# Fitting a minibinder to a tail assembly chaperone

The binder covers a helical surface of a tail assembly chaperone protein, where stretches of hydrophobic side chains lie among charged ones. It is a 94-residue minibinder that meets this surface with two helices. The structures and effects described here are a structural model's predictions, plausible but not verified by experiment.

Target sequence: MLKTIKIDGKAVDFKITASFPIRFENQFNYDILQALLPTVAEVFEGVQNATTKEDEVTAVLNNLMSLKLTDIQKLVWVFAQTADKDIPEIVDWYDSFEEFPMFDVLKELVPCVISSLITKKKLQTITKKKES

Starting binder sequence: GEEEEEEEEIELLEEEAEIIIEAFDRLKDKIEEPYDRFLAQMAEARATISNPEERRREAQKLRAEFMRAFAEDIVEAAHEIRDRMRELRERFAS

Predicted starting complex, target first:
Amino acid sequence: MLKTIKIDGKAVDFKITASFPIRFENQFNYDILQALLPTVAEVFEGVQNATTKEDEVTAVLNNLMSLKLTDIQKLVWVFAQTADKDIPEIVDWYDSFEEFPMFDVLKELVPCVISSLITKKKLQTITKKKES
Amino acid sequence: GEEEEEEEEIELLEEEAEIIIEAFDRLKDKIEEPYDRFLAQMAEARATISNPEERRREAQKLRAEFMRAFAEDIVEAAHEIRDRMRELRERFAS
């Protein structure tokens, strides 16, 4: 999936493919899904196990505060590099913007990530049937 | 048979994805105004507070207030996902 987002008045391209965890691991040497999915699971667990609305909010807030921004920055950069292999290395790329609007960028990219993960699961289901 | 099981598994995945994406779209819509207000408050603090330490403390406060509002909206999204997933599982179990 290709997404174009206006940042600092410039059109910046992002491409999200089912291979994004592999591309991430090749760049940064760890599995981004293993880094992020436990936090997602703890959000649902905290909401499910809390006895009051205030405790639910506190559990979610604690998980949001525990997120490593650098994991998110790396993932977003991988999507940008997938769209344009000639972009600078990650630090120089982020420094090329006066203000990088991460929240707005994530609002646009998260649905694409979800769709990519669902497509991967569908392919795994089909492949499992053919192997049996 | 196996074809029916594959079709059911794929249908389940598609409906699960729809639930998640719809909940995220609603979360995105709900947080837009609070986020815009947060950005406006940050800009105002930057323009009106001259003391750097006081400005940093105000920014931290505004950020914390936004993150709490976001967490409240995430709780609502998580409830929606949980409830709709439960309903979906009941349909497929029958």

Binder helix 1 runs along the target from Phe103 to Lys129, while helix 2 covers the region from Phe44 to Leu64. Every substitution is in the binder, and each mutant is built on and compared with the template, the best design so far.

## Helix 2 and the start of helix 1

Does the A71L mutant enhance binding to the target? No, it is predicted to reduce binding greatly. Binder Ala71, in helix 2, rests against target Val60 and Leu61. With leucine there, the model cannot place the binder with confidence, so there are no new contacts to compare. The space probably cannot hold the larger side chain. The template stays.

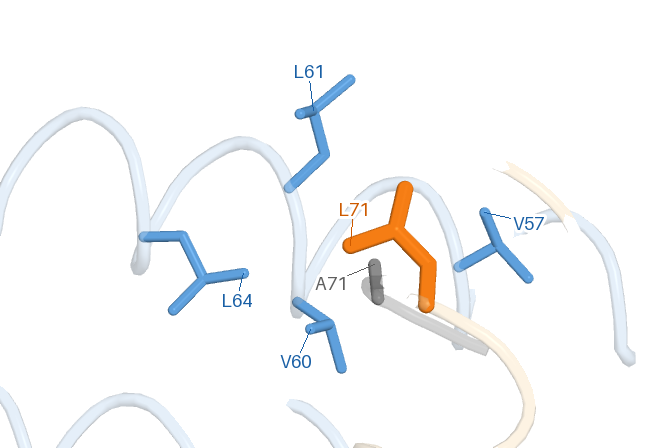
A71L near target Val57, Val60, Leu61 and Leu64, with the old side chain gray, the new one orange and target residues blue. Each close-up shows one of several predicted models, with close polar atoms joined by dashes; the text follows the consensus of the predictions, so the two can differ.

With E6L and A78I, is binding tightened or loosened? Tightened, by the look of the model. In helix 1, Glu6 touches only target Lys129, whereas Leu6 also reaches Thr125 and Ile126. In helix 2, Ile78 adds target Val43 to alanine's contacts with Phe44 and Val47. Binder Ile10 also meets target Ile126, and binder Arg82 meets Gln48. Both substitutions plausibly bury more hydrophobic surface, though their shares cannot be separated. This mutant becomes the template.

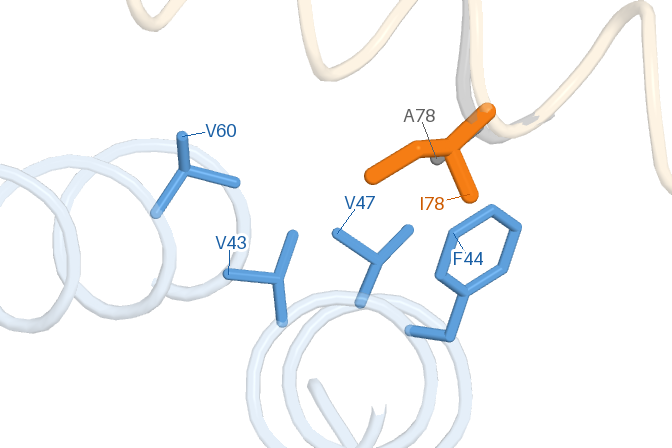
A78I beside target Val43, Phe44, Val47 and Val60.

Do I78F and H79Y make the binder stickier? No, it is predicted to be far less sticky. Phe78 keeps target Phe44 and Val47 but loses Val43. Tyr79 retains histidine's hydrogen bond to target Glu56 and touches Val47. Although binder Met67 gains target Met65, binder Ile81 and Arg82 lose Phe44 and Gln48. Two added bulky groups may prop this end of helix 2 away, and neither is kept.

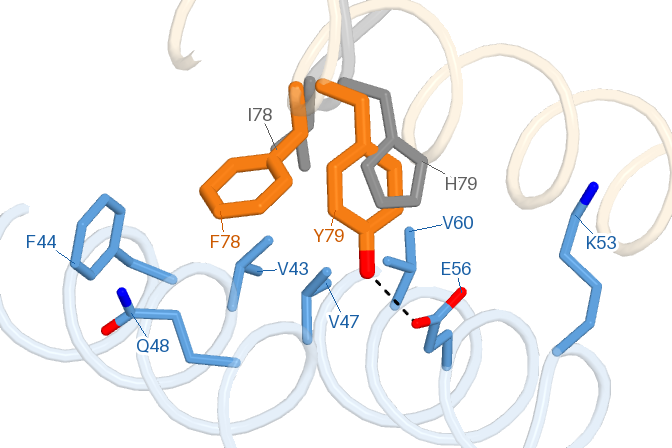
I78F and H79Y among target Val43, Phe44, Val47, Gln48, Lys53, Glu56 and Val60.

True or false: relative to the template, E14L would favor binding. False; predicted binding is essentially unaffected. Glu14, in helix 1, forms a salt bridge with target Lys122. Leucine gives this up and only grazes target Ile118, which binder Leu13 now also contacts. The salt bridge may be worth little, or the new packing may offset its loss. Glu14 stays.

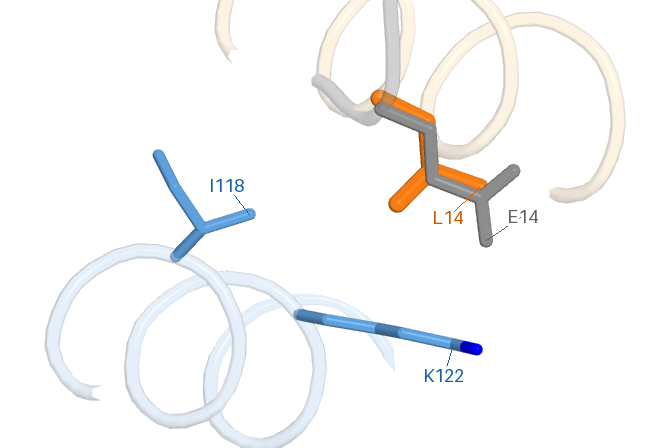
E14L near target Ile118 and Lys122.

How do E9M and L13F alter the way the binder recognises the target? Recognition is about unchanged in the model. Glu9 lies against target Thr125 and pairs with Lys129, while methionine merely brushes both. Phe13 adds Thr125 to leucine's contacts with target Lys121 and Lys122, but binder Glu14 loses its packing on Lys122. Gains and losses may cancel, and the template stands.

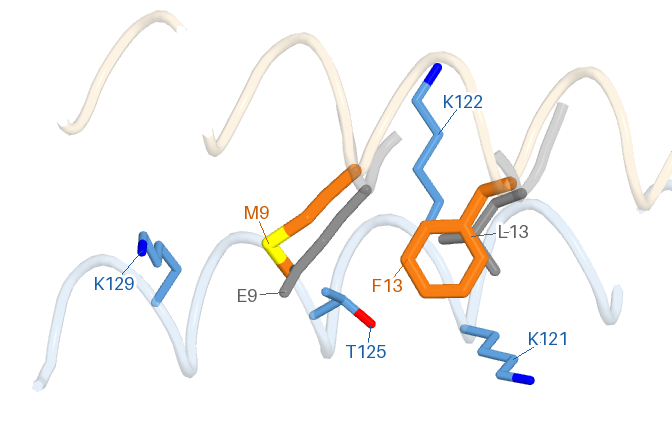
L13F and E9M beside target Lys121, Lys122, Thr125 and Lys129.

Does the mutant with L6Y and A71I enhance binding? No, predicted binding is reduced. Tyr6 touches the same three target residues as leucine. Ile71 adds target Val57 to Val60 and Leu61, but its binder neighbors let go: Met67 and Phe70 lose target Leu64, and Glu72 loses Val57. Together with A71L, this suggests that bulk at 71 wedges the helices apart, although Tyr6 may contribute. Both substitutions are dropped.

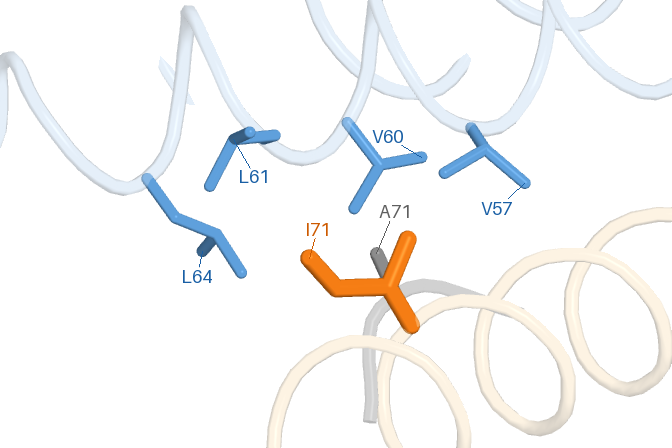
A71I against target Val57, Val60, Leu61 and Leu64.

With V75Y, is binding tightened or loosened? Greatly loosened, the model suggests. Binder Val75 nestles against target Glu56, Val57 and Val60. Tyrosine reaches target Val47 and Lys53 and hydrogen-bonds to Glu56, but loses Val60. Binder Arg68 also gains a hydrogen bond to target Thr58, and binder His79 touches Val47. These additions apparently cannot replace the close fit of a compact side chain, so valine stays.

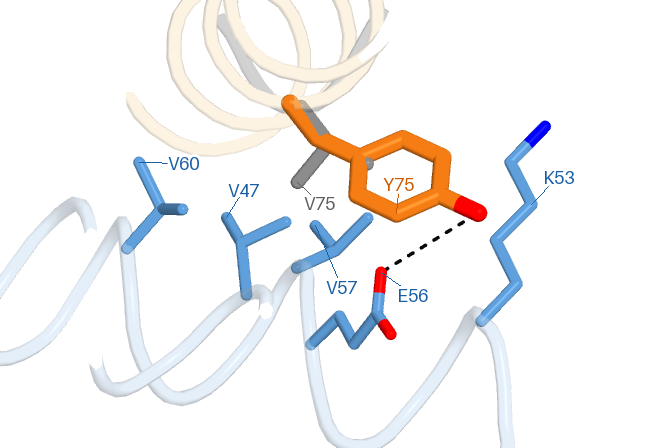
V75Y among target Val47, Lys53, Glu56, Val57 and Val60.

## The middle of helix 1 and a site off the interface

Does K28A make the binder stickier? Yes, it is predicted to be stickier. Binder Lys28 lies against target Lys107, bringing two positive charges together. Alanine keeps the contact without the charge, and binder Asp29 now forms a salt bridge with Lys107. Binder Ile21 gains target Pro111 and binder Glu32 gains Phe103, though binder Phe66 and Phe70 lose Phe103. Relief of repulsion and crowding is the likely explanation. This mutant becomes the template.

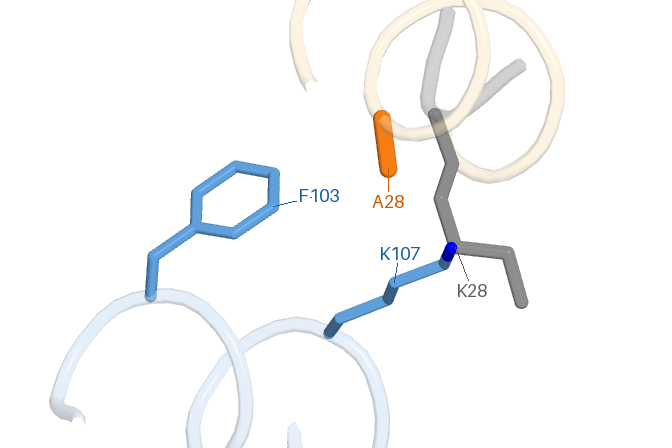
K28A near target Phe103 and Lys107.

True or false: E53R would favor binding. False; binding is expected to stay about the same. Binder position 53, in helix 2, makes no lasting target contact as either glutamate or arginine. The reversed charge is probably too remote to matter, and it is not kept.

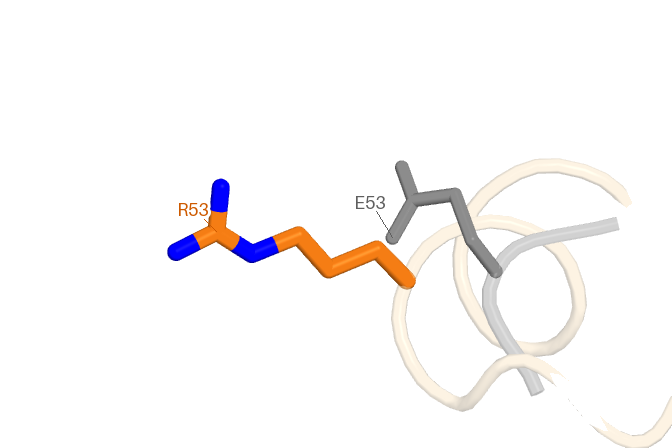
E53R, with no target residue close enough to be drawn.

How does I20V alter recognition of the target? Predicted recognition hardly changes. Binder Ile20 packs against target Ile114, which valine, one carbon smaller, scarcely reaches. The contact may be dispensable because binder Ile21 also covers Ile114 in the template. Ile20 is retained.

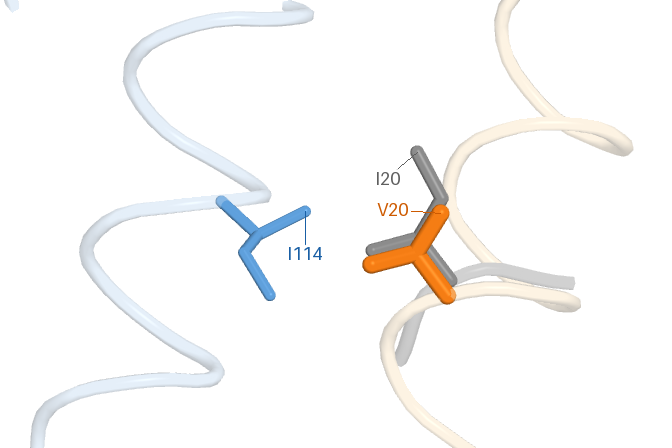
I20V beside target Ile114.

Does the E53G mutant enhance binding? No, modelled binding is essentially unaltered. Like the glutamate it replaces, binder Gly53 has no persistent partner on the target. Glycine can weaken a helix, but no such cost shows here. The template is unchanged.

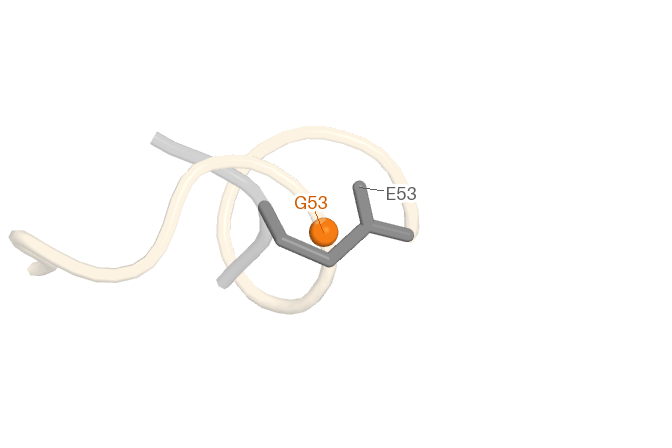
E53G, with no target residue near enough to show.

## Around target Val57, Val60 and Leu64

With V75F, is binding tightened or loosened? Sharply loosened, according to the prediction. Phe75 keeps target Glu56 and Val57 and reaches Lys53, but gives up valine's contact with Val60, just as tyrosine does. Since both rings fare badly, size and shape are likelier causes than tyrosine's hydroxyl. Val75 stays.

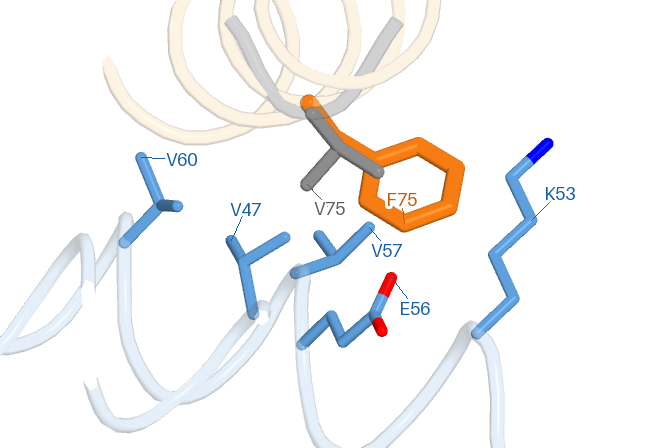
V75F among target Val47, Lys53, Glu56, Val57 and Val60.

Do L39R and R68Y make the binder stickier? No, it is predicted to be about equally sticky. Leu39, in helix 1, has no stable target contact, whereas Arg39 pairs with target Glu99. In helix 2, Tyr68 keeps arginine's contact with target Val57 but forfeits its salt bridge to Glu54. One ion pair may simply replace another, or both may matter little. Neither substitution is adopted.

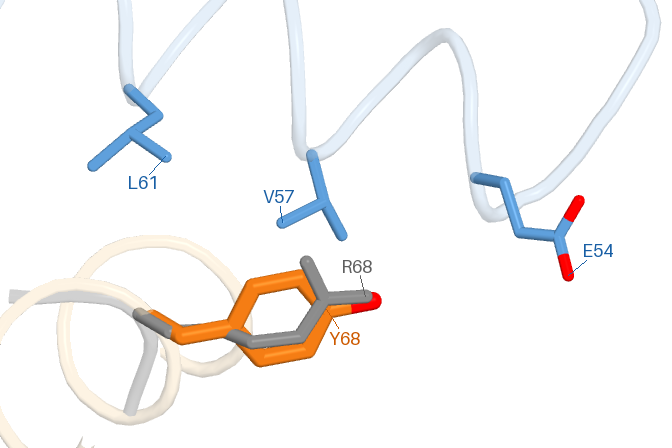
R68Y near target Glu54, Val57 and Leu61.

True or false: F70Y with I74A would favor binding. False; the pair is predicted to disfavor it strongly. Tyr70 touches target Leu64 as phenylalanine does. Binder Ile74 spans target Val60 and Leu64, but alanine only skims Val60. Binder Val75 also loses Val60, and binder Ile78 loses Val43. A hollow in the hydrophobic packing is a plausible cause, though a cost from the new hydroxyl cannot be excluded. The template stands.

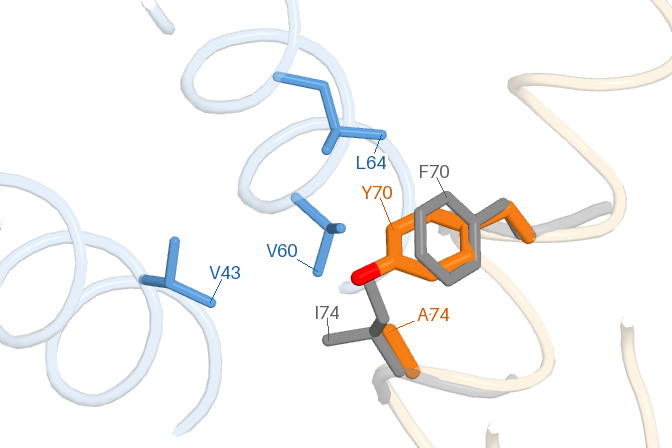
I74A and F70Y beside target Val43, Val60 and Leu64.

## Along helix 1 and across to helix 2

How do L6A and L13M alter recognition? It is about unchanged in the prediction. Ala6 loses target Thr125 and Ile126, keeping only Lys129. Met13 keeps target Lys121 but loses Lys122, and binder Ile20 slips off Ile114. That so much packing can go suggests that this part of helix 1 contributes modestly. Both leucines stay.

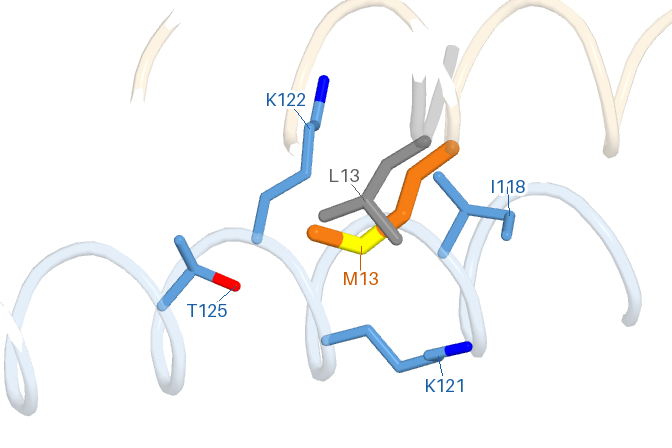
L13M near target Ile118, Lys121, Lys122 and Thr125.

Does the mutant with L13D and M67K enhance binding? No, it is expected to reduce binding. Asp13 abandons leucine's packing on target Lys121 and Lys122 and only brushes Ile118. Met67 rests on target Leu64, whereas Lys67 makes glancing contact with Leu61 and Leu64. Binder Leu6, Glu9 and Ile10 also lose target Ile126, Thr125 and Lys122, respectively. Either new charge could be ill suited to a site of nonpolar packing, and neither is kept.

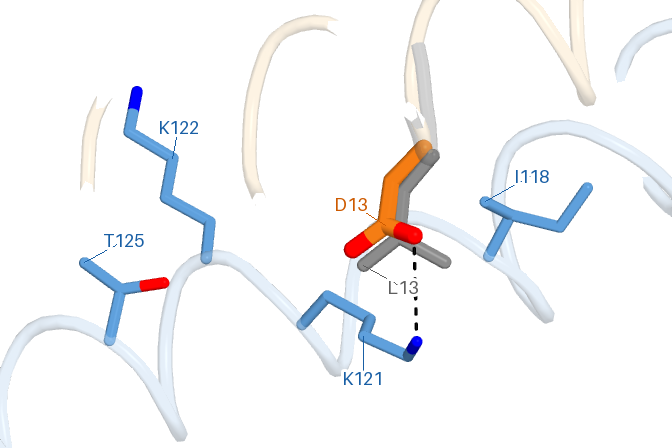
L13D near target Ile118, Lys121, Lys122 and Thr125.

With L6A and I31L, is binding tightened or loosened? Seemingly neither, in the model. Ala6 again retains only target Lys129, while Leu31 contacts target Phe103 just as isoleucine does. Alanine is thus tolerated at 6 in two pairings, hinting that the earlier gain owes more to Ile78 than to leucine's added contacts, though no mutant isolates either. The template stays.

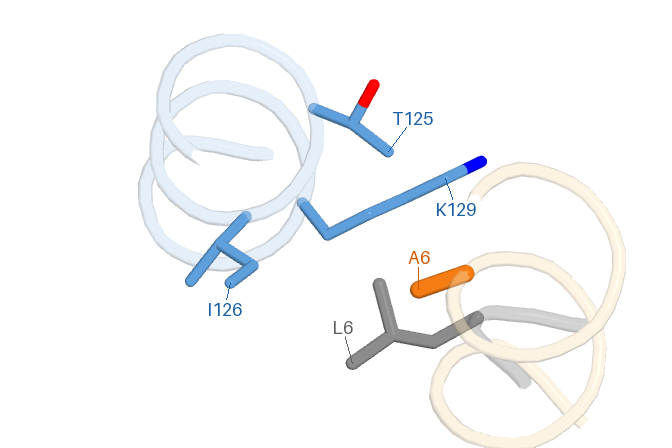
L6A beside target Thr125, Ile126 and Lys129.

Does F24W make the binder stickier? No, it comes out about equally sticky in the model. Binder Phe24 lies on target Lys107, Val110 and Pro111. Tryptophan keeps all three and adds a hydrogen bond to the backbone of Lys107. There seems to be room for the larger ring, and the new bond may only replace one to water. Phe24 is retained.

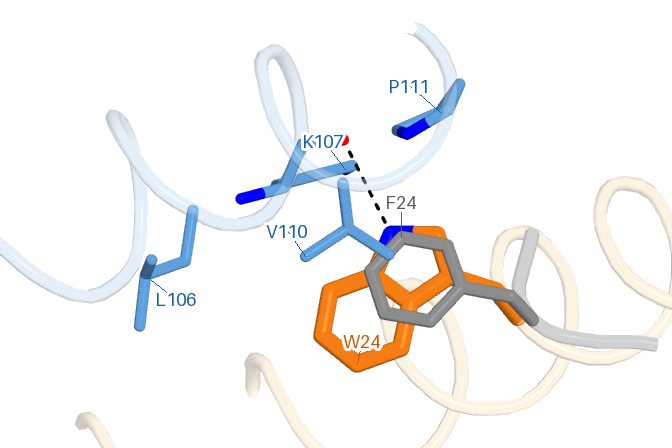
F24W against target Leu106, Lys107, Val110 and Pro111.

True or false: A71G with I78L would favor binding. False; predicted binding is much weaker. Without alanine's methyl group, Gly71 only grazes target Val57, Val60 and Leu61. Leu78 keeps target Phe44 and Val47 but, like phenylalanine, misses Val43. Binder Met67 and Ile74 lose target Leu64, and binder Arg82 loses Gln48. Glycine may underfill its site or loosen the helix, and leucine may branch in the wrong place; the effects cannot be separated. Neither is kept.

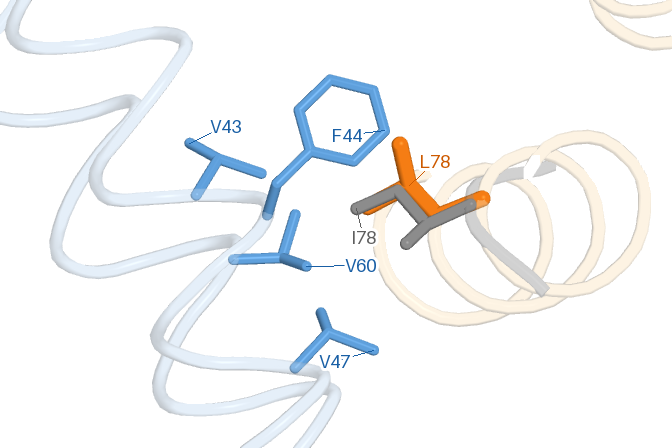
I78L beside target Val43, Phe44, Val47 and Val60.

## The complete interface

The best design carries E6L, K28A and A78I. It is predicted to bind far better than the starting design, with a confidently modelled interface.

Final binder sequence: GEEEELEEEIELLEEEAEIIIEAFDRLADKIEEPYDRFLAQMAEARATISNPEERRREAQKLRAEFMRAFAEDIVEAIHEIRDRMRELRERFAS

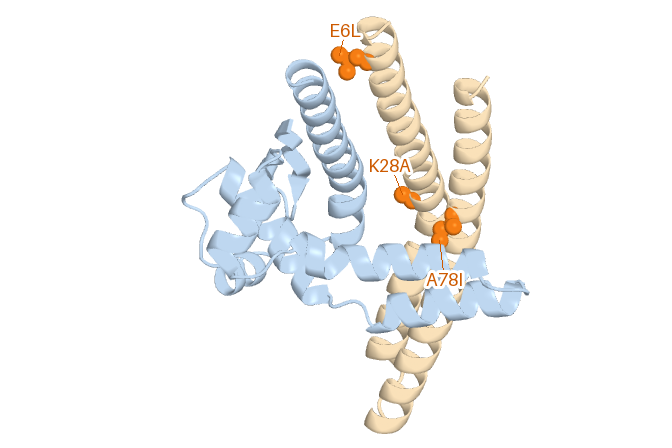
The final complex, with the target pale blue, the binder pale orange and side chains that differ from the start as orange spheres.

The predictions favor a close hydrophobic fit between binder helix 2 and target Val43, Phe44, Val47, Val57, Val60, Leu61 and Leu64. They favor compact valine at binder position 75, where both aromatic replacements are very costly, and alanine at 71, where every mutant with a larger or smaller residue does worse. Isoleucine looks best suited to 74 and 78, and a nonpolar side chain to 67, although that evidence comes from paired substitutions.

On helix 1, the predictions favor a small, neutral residue at 28, leaving target Lys107 to binder Asp29 and Glu32. Either phenylalanine or tryptophan suits 24, and positions 6, 13, 20 and 31 accept the nonpolar alternatives tried in otherwise tolerated mutants. Individual salt bridges near the rim appear expendable, and binder position 53 offers no gain.

The features to avoid, by these predictions, are bulk at 71 and 75, a positive charge facing target Lys107 and, more tentatively, a cavity at 74 or charges at 13 and 67. Added contacts and hydrogen bonds appear to count for little when they come at the expense of the packing around target Val60 and Leu64.